Scientist: How does an antibody grip a surface where small hydrophobic patches lie among positive charges and polar groups that need partners when buried? The target is a bacterial DUF4258 domain-containing protein, and the binder is an antibody Fv.

Target: MDKNYGNVIWTNHVLQRLTERHISQADSWATWRNPDNSRYAASRSAWVYYRTIGGKKFEVVAKKNKQGQWVILSVWCKPVFKNKSKQSKSNSFWKLILNQLFW

Starting Fv: VH: EVQLVQSGAEVKKPGASVKVSCEASGYTFRSYTHNWVRQATGQGPEWMGWMLQEYDLDGYAQKFQGRVTLTGDTSISTAYMELSSLRSEDTAVYYCARNKGSFYDDGDQYFALWGRGTLVTVSS VL: DIVMTQSPSILSASVGDRVTITCRASQTVGNYLAWYQQKPAEAPKLLIYKASTLHSGVPSRFSGSGSGTEFTLTISSLQPDDFGIYYCQQSDYMPPNFGQGTKVEIK

Computed backbone of the complex, before any changes:
Amino acid sequence: MDKNYGNVIWTNHVLQRLTERHISQADSWATWRNPDNSRYAASRSAWVYYRTIGGKKFEVVAKKNKQGQWVILSVWCKPVFKNKSKQSKSNSFWKLILNQLFW
Amino acid sequence: EVQLVQSGAEVKKPGASVKVSCEASGYTFRSYTHNWVRQATGQGPEWMGWMLQEYDLDGYAQKFQGRVTLTGDTSISTAYMELSSLRSEDTAVYYCARNKGSFYDDGDQYFALWGRGTLVTVSS
Amino acid sequence: DIVMTQSPSILSASVGDRVTITCRASQTVGNYLAWYQQKPAEAPKLLIYKASTLHSGVPSRFSGSGSGTEFTLTISSLQPDDFGIYYCQQSDYMPPNFGQGTKVEIK
Repeated sequence: MDKNYGNVIWTNHVLQRLTERHISQADSWATWRNPDNSRYAASRSAWVYYRTIGGKKFEVVAKKNKQGQWVILSVWCKPVFKNKSKQSKSNSFWKLILNQLFW
Repeated sequence: EVQLVQSGAEVKKPGASVKVSCEASGYTFRSYTHNWVRQATGQGPEWMGWMLQEYDLDGYAQKFQGRVTLTGDTSISTAYMELSSLRSEDTAVYYCARNKGSFYDDGDQYFALWGRGTLVTVSS
Repeated sequence: DIVMTQSPSILSASVGDRVTITCRASQTVGNYLAWYQQKPAEAPKLLIYKASTLHSGVPSRFSGSGSGTEFTLTISSLQPDDFGIYYCQQSDYMPPNFGQGTKVEIK
């Protein structure tokens, strides 16, 4: 994992989370760089970027620091289920697994 | 040995500014988030903002946006809080506090280490 | 902002009593909740974090429970050193705000 991947700053916390959660740094960067959607989260005082890549929905939280550099503060991803009615019949075990992944 | 030492009490007039210092010892200052929390007599604590020197990040409670500035000097392990345009309702004890963990993303905003507080009195 | 509401506001108790203080959040905060003790003229002191984890050096008579919107702090046998004001604080979202406090005083 590169602390300066794609000319943005990655915190040690985020780098650890990428490893622990098996999240691609490249996909996380692509989510920040070319998101499907973005919003400003007042509760976090930061920007939130969303993108679906390879059947996973990424959420990347980033904020400019005092030097005008972007810092990646949080990265999360979860699987995307295309057939919601069929997926709503999935057993409790898979729902529990997904909750653990997204903690 | 692990401690936060704050500057002394201040008496200010309305409209003035105050700058409170908070010197850290016994740990790597730049790697921890430092917070400022104030408390008026008979009231609960009120969070004002945070700063993390390593990444040059800060954040402010909306109530104080535009009046408070948080800075740090890593060479002397010291955090500063400056509050401008003081009013009588700004009379309070101002605390610096360090997070238990090194960053906030996992709900790590637990204030494990506190300074003793700095009384700021605003009176005409 | 998330509103943190504590009850009771004042609790009169005797040494040896079992004391329970409650904290309600206006929306779910998961288990991201801390409890602090504040004695007169002192800074708050962290007792419990992540709803139920005892901070280092805190006596085992203190315990926390709850998740989501409702949380409790329990002192199993109140000691003279435990009189003071107790605050809950959520840490799930910014700003990490506090409850209004519960004063525990001698009956």

Colleague: Every structure and outcome here is computed, with no experimental confirmation. H: and L: mark the binder's heavy and light chains, and unprefixed residues are the target's. Numbering runs sequentially along each chain, without an antibody scheme. Each mutant is made from and compared with the baseline, the best design so far.

Scientist: Is it true that H:Y55R, in CDR-H2, would leave binding unaffected?

Colleague: No, predicted binding drops sharply. The tyrosine lies against I9 and T11 and hydrogen-bonds to the N12 backbone, while its own backbone bonds to N65. The arginine mutant has no reliable placement on the target.

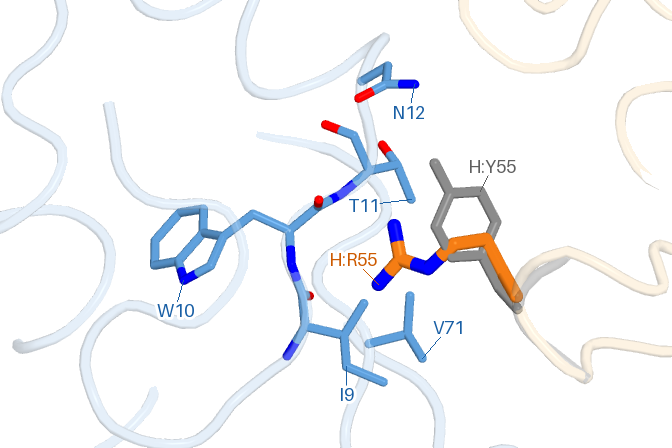
H:Y55R overlaid on the baseline pose near I9, T11 and N12, with the old side chain gray, the new one orange and target residues blue. Each close-up shows one of several predicted models, with close polar atoms joined by dashes; only those that persist from model to model count as bonds in the text.

Scientist: Does H:Y55F lose or gain affinity?

Colleague: It loses a great deal of predicted affinity, and again the pose is uncertain. Phenylalanine keeps the ring but lacks the hydroxyl, which suggests that the bond to N12 matters.

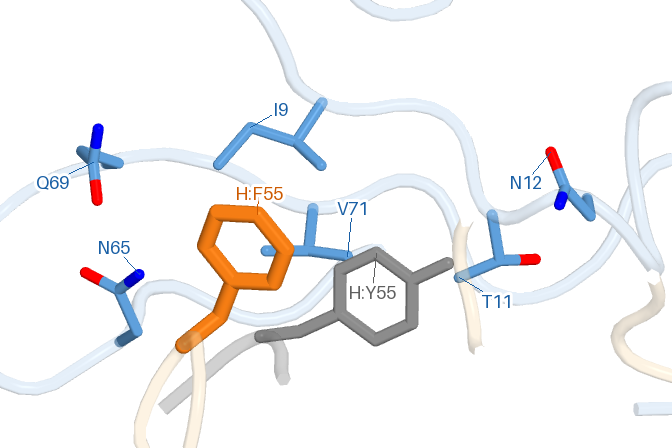
H:Y55F with I9, T11, N12 and N65.

Scientist: Is H:D58Q/H:D106Q better, worse or the same?

Colleague: Worse, as modelled. In CDR-H2, H:Q58 still touches K66 but loses the salt bridge to it and a backbone hydrogen bond to K63. Framework residue H:L70 also loses its bond to K66. In CDR-H3, H:Q106 trades salt bridges with R17 and R21 for glancing contact with Q100, L101 and W103. Either lost charge could be responsible.

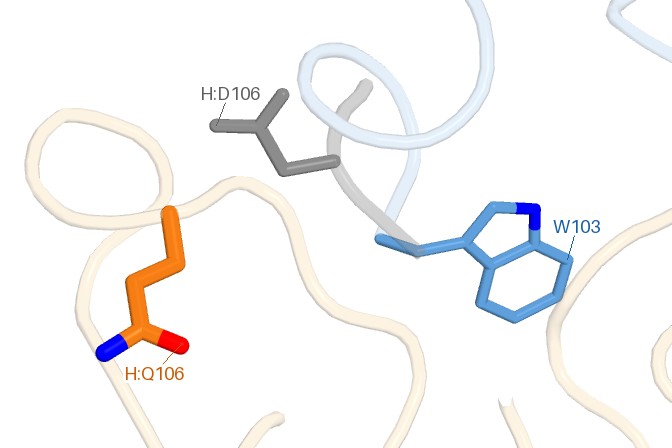
H:D106Q near W103, with the old binder overlaid on the new pose.

Scientist: Should H:G107R, in CDR-H3, be considered a gain-of-binding mutant?

Colleague: Yes, it gains predicted binding and becomes the baseline. Neither glycine nor arginine holds a steady contact with the target, but neighbouring H:D106 gains a salt bridge to R44. The benefit may be indirect, since replacing glycine restricts the shapes a loop can take.

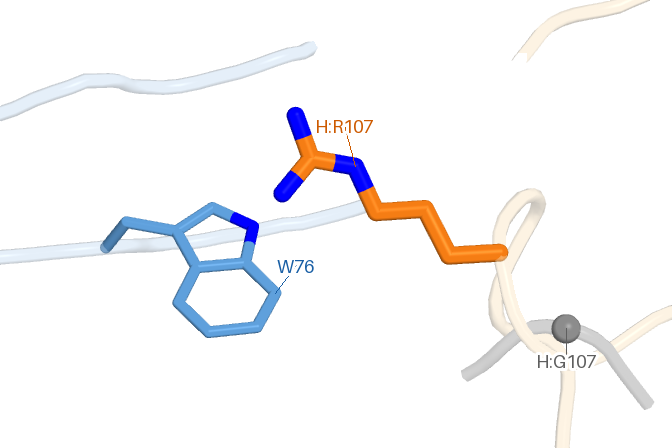
H:G107R with the target's W76.

Scientist: Would swapping the baseline for H:D56N improve our hit?

Colleague: No, it is a predicted sideways move, so aspartate stays. The pose shifts and this CDR-H2 residue stops resting against K66, but it keeps the backbone-to-backbone bond with K66, the contact with N65 and a hydrogen bond to Q67. Its charge seems dispensable.

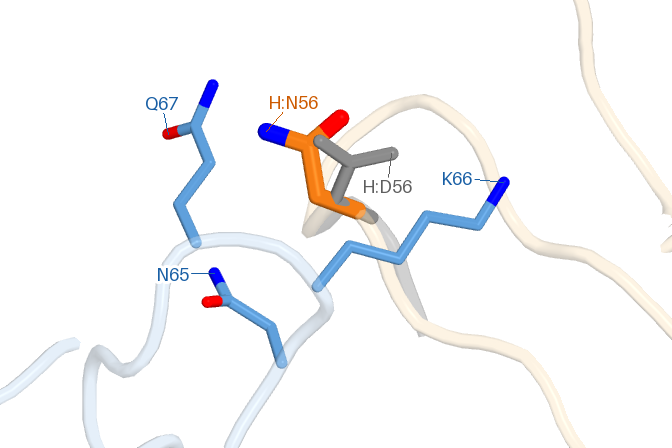
H:D56N beside N65, K66 and Q67.

Scientist: Does H:L57V/H:D106E bind more tightly than the baseline?

Colleague: No, less tightly in the prediction. H:L57 nestles against K63, N65 and V71, and the shorter valine no longer reaches K63. H:E106 keeps the salt bridge to R44 and also leans against it. Lost reach at H:57 is a plausible cause, though neither change is isolated.

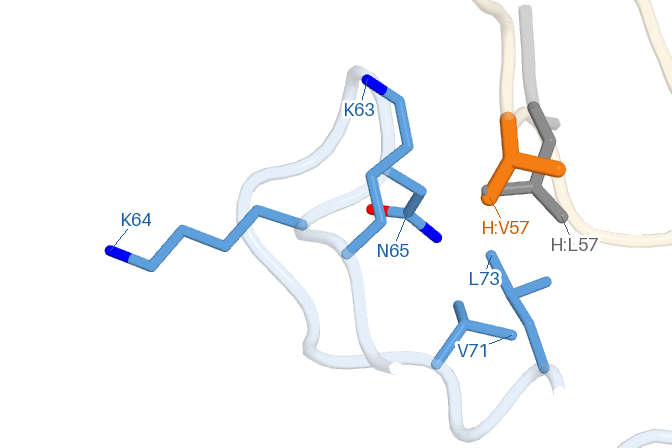
H:L57V among K63, N65 and V71.

Scientist: Would H:F103Y, in CDR-H3, leave binding unaffected?

Colleague: Yes, predicted binding is essentially unaffected, and phenylalanine stays. Both rings sit against H13. In a shifted pose, tyrosine also meets W103 and H:D105 meets F102, but the added contacts bring no evident benefit.

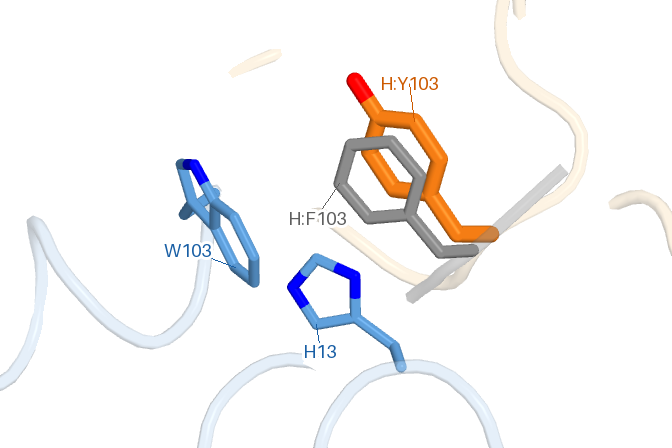
H:F103Y with H13 and W103.

Scientist: Does H:D106L lose or gain affinity?

Colleague: It gains predicted affinity and joins H:G107R in the baseline. The salt bridge to R44 gives way to light contact with R44, V61 and L73, the pose shifts, and H:Y55 now reaches V71. Leucine may suit this partly hydrophobic patch because it sheds water more easily than aspartate, though the new pose could also contribute.

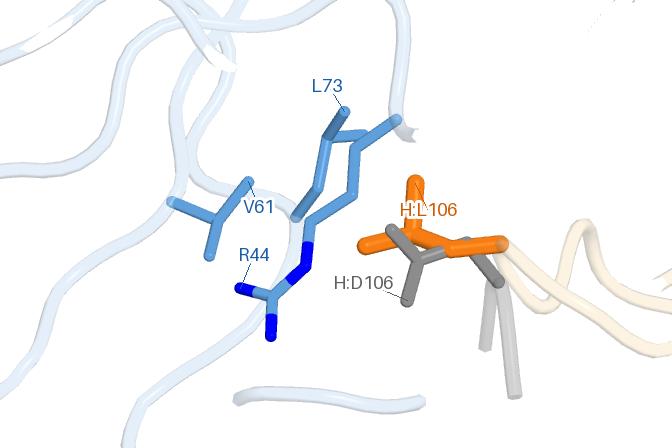
H:D106L near R44, V61 and L73.

Scientist: Is H:D58N better, worse or the same as that baseline?

Colleague: It is predicted to be worse. Both residues rest against K66, and the aspartate has no salt bridge in this baseline, so the contacts don't explain the loss. Longer-range attraction to the lysine is one possibility.

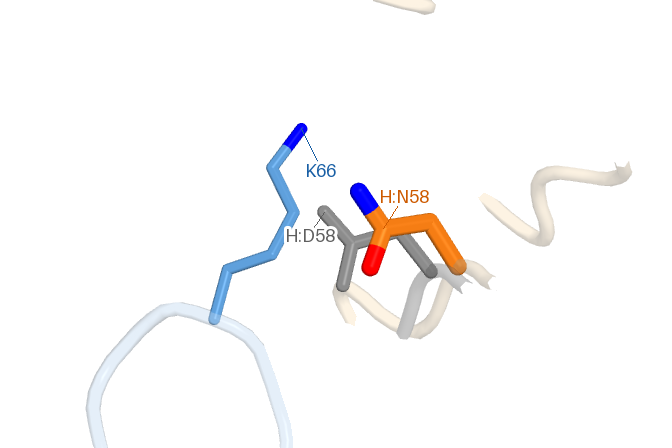
H:D58N beside K66.

Scientist: On this baseline, does H:Y55R count as a gain of binding?

Colleague: No, it loses predicted binding heavily and yields no trustworthy pose. Tyrosine now fits against I9, T11 and V71 while bonding to N12 and N65. A flexible, charged arginine probably cannot reproduce that fit.

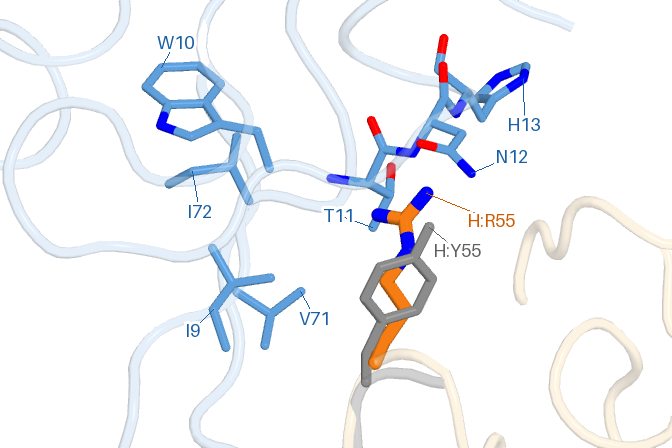
H:Y55R overlaid on the baseline pose near I9, T11, N12 and V71.

Scientist: Would swapping in H:Y55S improve our hit?

Colleague: No, it is a large predicted setback. Serine keeps the backbone bond to N65 and touches V71, but loses I9, T11 and N12. Its hydroxyl is presumably on too short a side chain. A salt bridge from H:D58 to K66 and contact between H:Y104 and H13 appear without making up the loss.

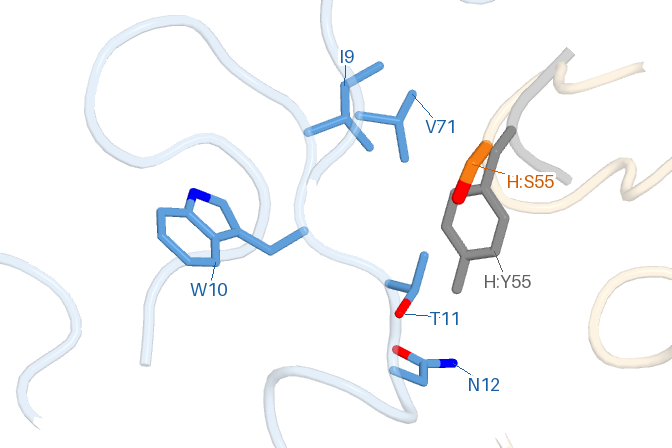
H:Y55S with I9, T11, N12 and V71.

Scientist: Does H:D56Q bind more tightly?

Colleague: No, about as tightly in the model, so the baseline stands. Glutamine keeps the N65 contact and the backbone bond with K66, but no longer lies against K66 or bonds to Q67. New contacts may compensate: H:M51 touches K66, H:D58 forms a salt bridge with it, and H:R107 meets R44.

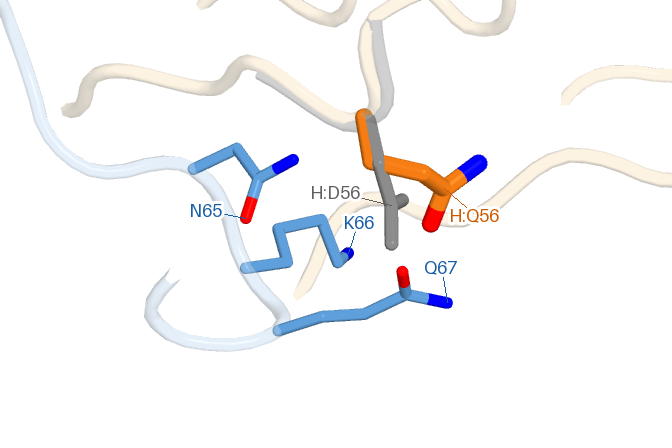
H:D56Q beside N65, K66 and Q67.

Scientist: Is it true that H:Y55W would leave binding unaffected?

Colleague: No, predicted binding falls steeply, even though H:D58 gains the K66 salt bridge. Tryptophan retains I9, T11 and the backbone bond to N65, but loses V71 and the bond to N12. A larger ring apparently cannot substitute for tyrosine's geometry.

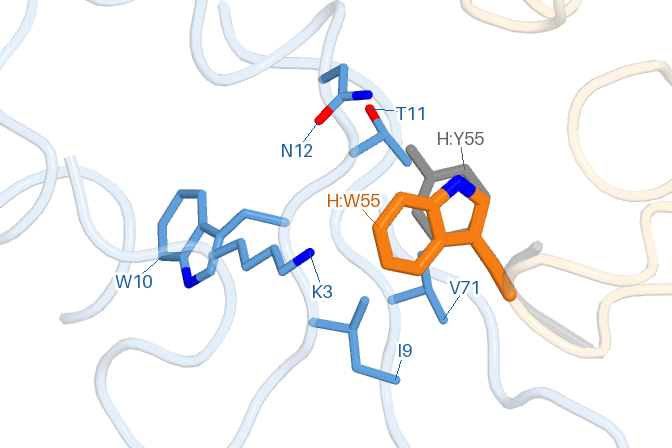
H:Y55W with I9, T11, N12 and V71.

Scientist: Does H:D56T/H:R107Y lose or gain affinity?

Colleague: It suffers a large loss of predicted affinity. Threonine keeps the bonds to the K66 backbone and Q67 and adds one to N65, while its packing moves from K66 to Q67. At H:107, an arginine close to the like-charged R44 becomes a tyrosine that grazes F102. L:Y32 also gains contact with N99. These contacts don't explain so large a drop, and neither change can be singled out.

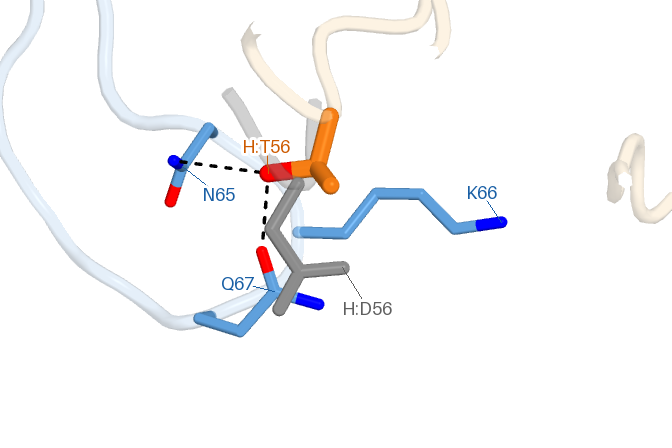
H:D56T beside N65, K66 and Q67.

Scientist: Is H:Y55F better, worse or the same on the current baseline?

Colleague: Far worse, as computed. The ring still meets I9, T11 and V71, the backbone still bonds to N65, and H:D58 gains the K66 salt bridge. What disappears is the bond to the N12 backbone, which points strongly to a need for tyrosine's hydroxyl.

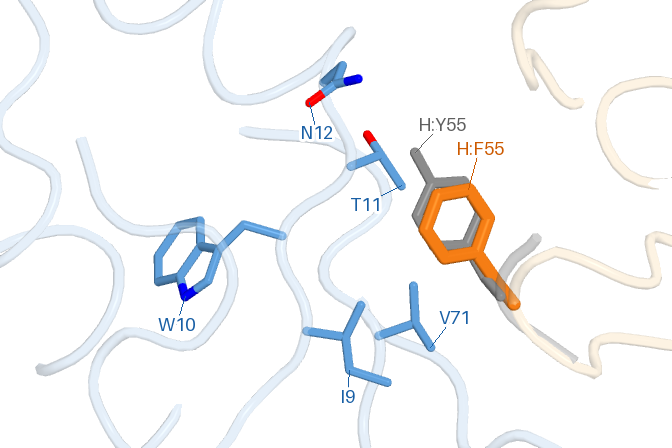
H:Y55F with I9, T11, N12 and V71.

Scientist: Should H:Y104K/L:M94E be considered a gain-of-binding mutant?

Colleague: Yes, it gains predicted binding, and both changes enter the baseline. H:Y104 has no stable contact, whereas lysine lies against H13, and H:F103 moves from H13 to L73. In CDR-L3, methionine only brushes A42, S43 and S45, while glutamate bonds backbone to backbone with S43 and hydrogen-bonds to S45. A polar residue plausibly suits those serines, but the credit belongs to the pair.

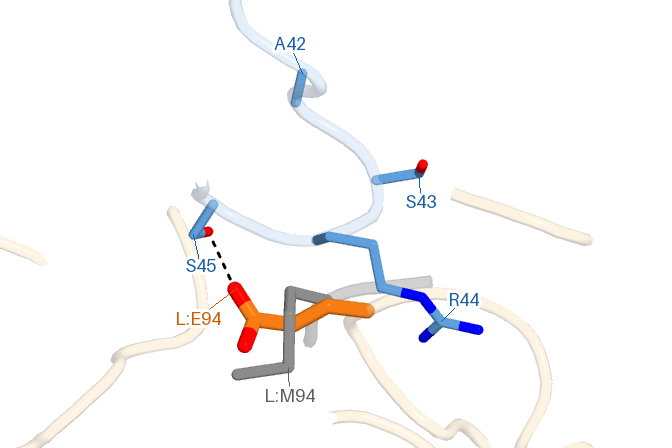
L:M94E beside A42, S43, R44 and S45.

Scientist: Would swapping in H:K104R improve our hit?

Colleague: No, it is a lateral change in the prediction, so lysine stays. Both side chains rest against H13, suggesting that either long, positive residue serves.

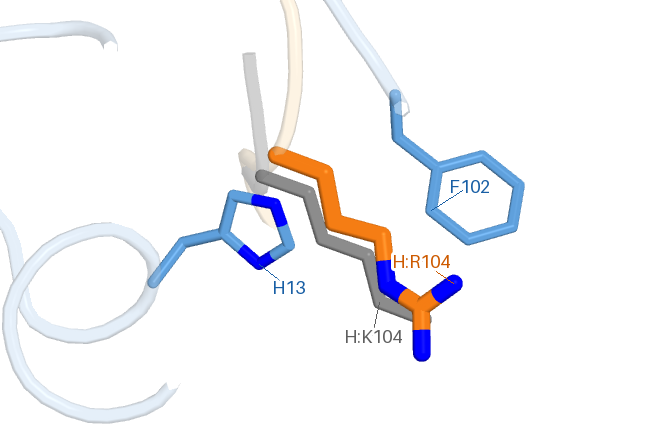
H:K104R with H13 and F102.

Scientist: Does H:R107E/L:Y32N bind more tightly than the baseline?

Colleague: No, it is predicted to bind far less tightly. In this baseline, H:R107 hydrogen-bonds to the backbones of Q100 and W103 and lies against F102 and W103. Glutamate, whose side chain cannot donate such bonds, only skims R44, and H:L106 loses contact with L73. Neither residue at L:32, in CDR-L1, steadily touches the target, so losing the arginine is the likelier cause, though it isn't isolated.

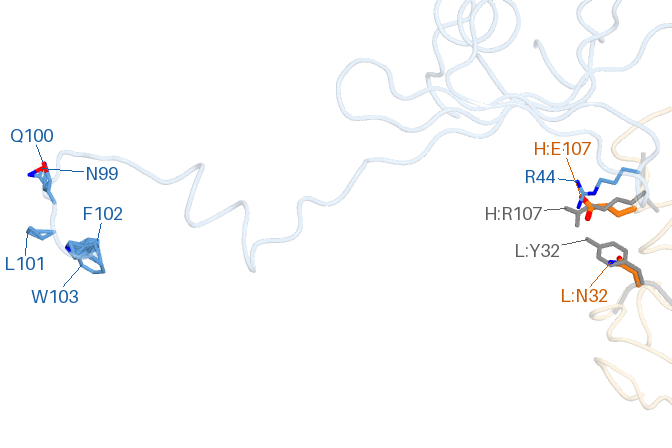
H:R107E/L:Y32N with R44, Q100, F102 and W103.

Scientist: Which design is best overall?

Colleague: The one carrying H:Y104K/H:D106L/H:G107R/L:M94E. It is predicted to bind far better than the start, with a confidently modelled interface.

Its sequence: VH: EVQLVQSGAEVKKPGASVKVSCEASGYTFRSYTHNWVRQATGQGPEWMGWMLQEYDLDGYAQKFQGRVTLTGDTSISTAYMELSSLRSEDTAVYYCARNKGSFKDLRDQYFALWGRGTLVTVSS VL: DIVMTQSPSILSASVGDRVTITCRASQTVGNYLAWYQQKPAEAPKLLIYKASTLHSGVPSRFSGSGSGTEFTLTISSLQPDDFGIYYCQQSDYEPPNFGQGTKVEIK

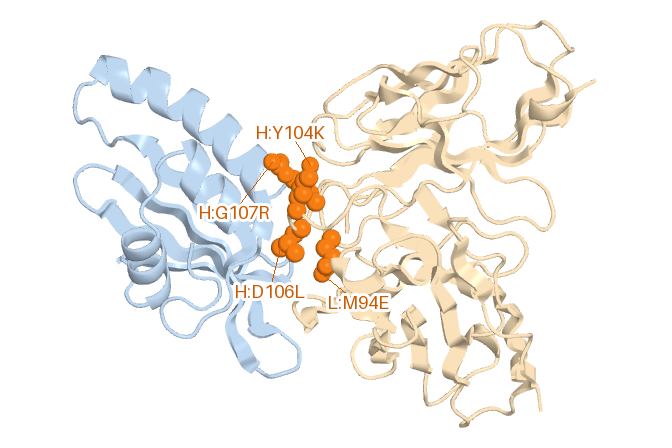
The whole final complex, with the target pale blue, the binder pale orange and side chains that differ from the start as orange spheres.

Scientist: What does this target want from a binder?

Colleague: The predictions most clearly favor tyrosine at H:55, with its ring against I9, T11 and V71 and its hydroxyl reaching the N12 backbone. H:56 bonds to K66 through its backbone and accepts aspartate, asparagine or glutamine. Aspartate is preferred at H:58, beside K66, and leucine seems to suit H:57, though that rests on a paired change.

In CDR-H3, they favor leucine at H:106 against R44 and L73, and arginine at H:107, which can reach the backbone at the target's C-terminal end. H:103 accepts phenylalanine or tyrosine. A long, positive residue at H:104 against H13 is favored together with glutamate at L:94 beside S43 and S45.

They argue against replacing H:Y55, even with another aromatic residue, and against neutralizing H:D58. Less certainly, they discourage shortening H:L57 or exchanging H:R107 for tyrosine or glutamate. Acids need not face every positive charge on this target: at H:106, the predictions prefer a hydrophobic side chain to a salt bridge.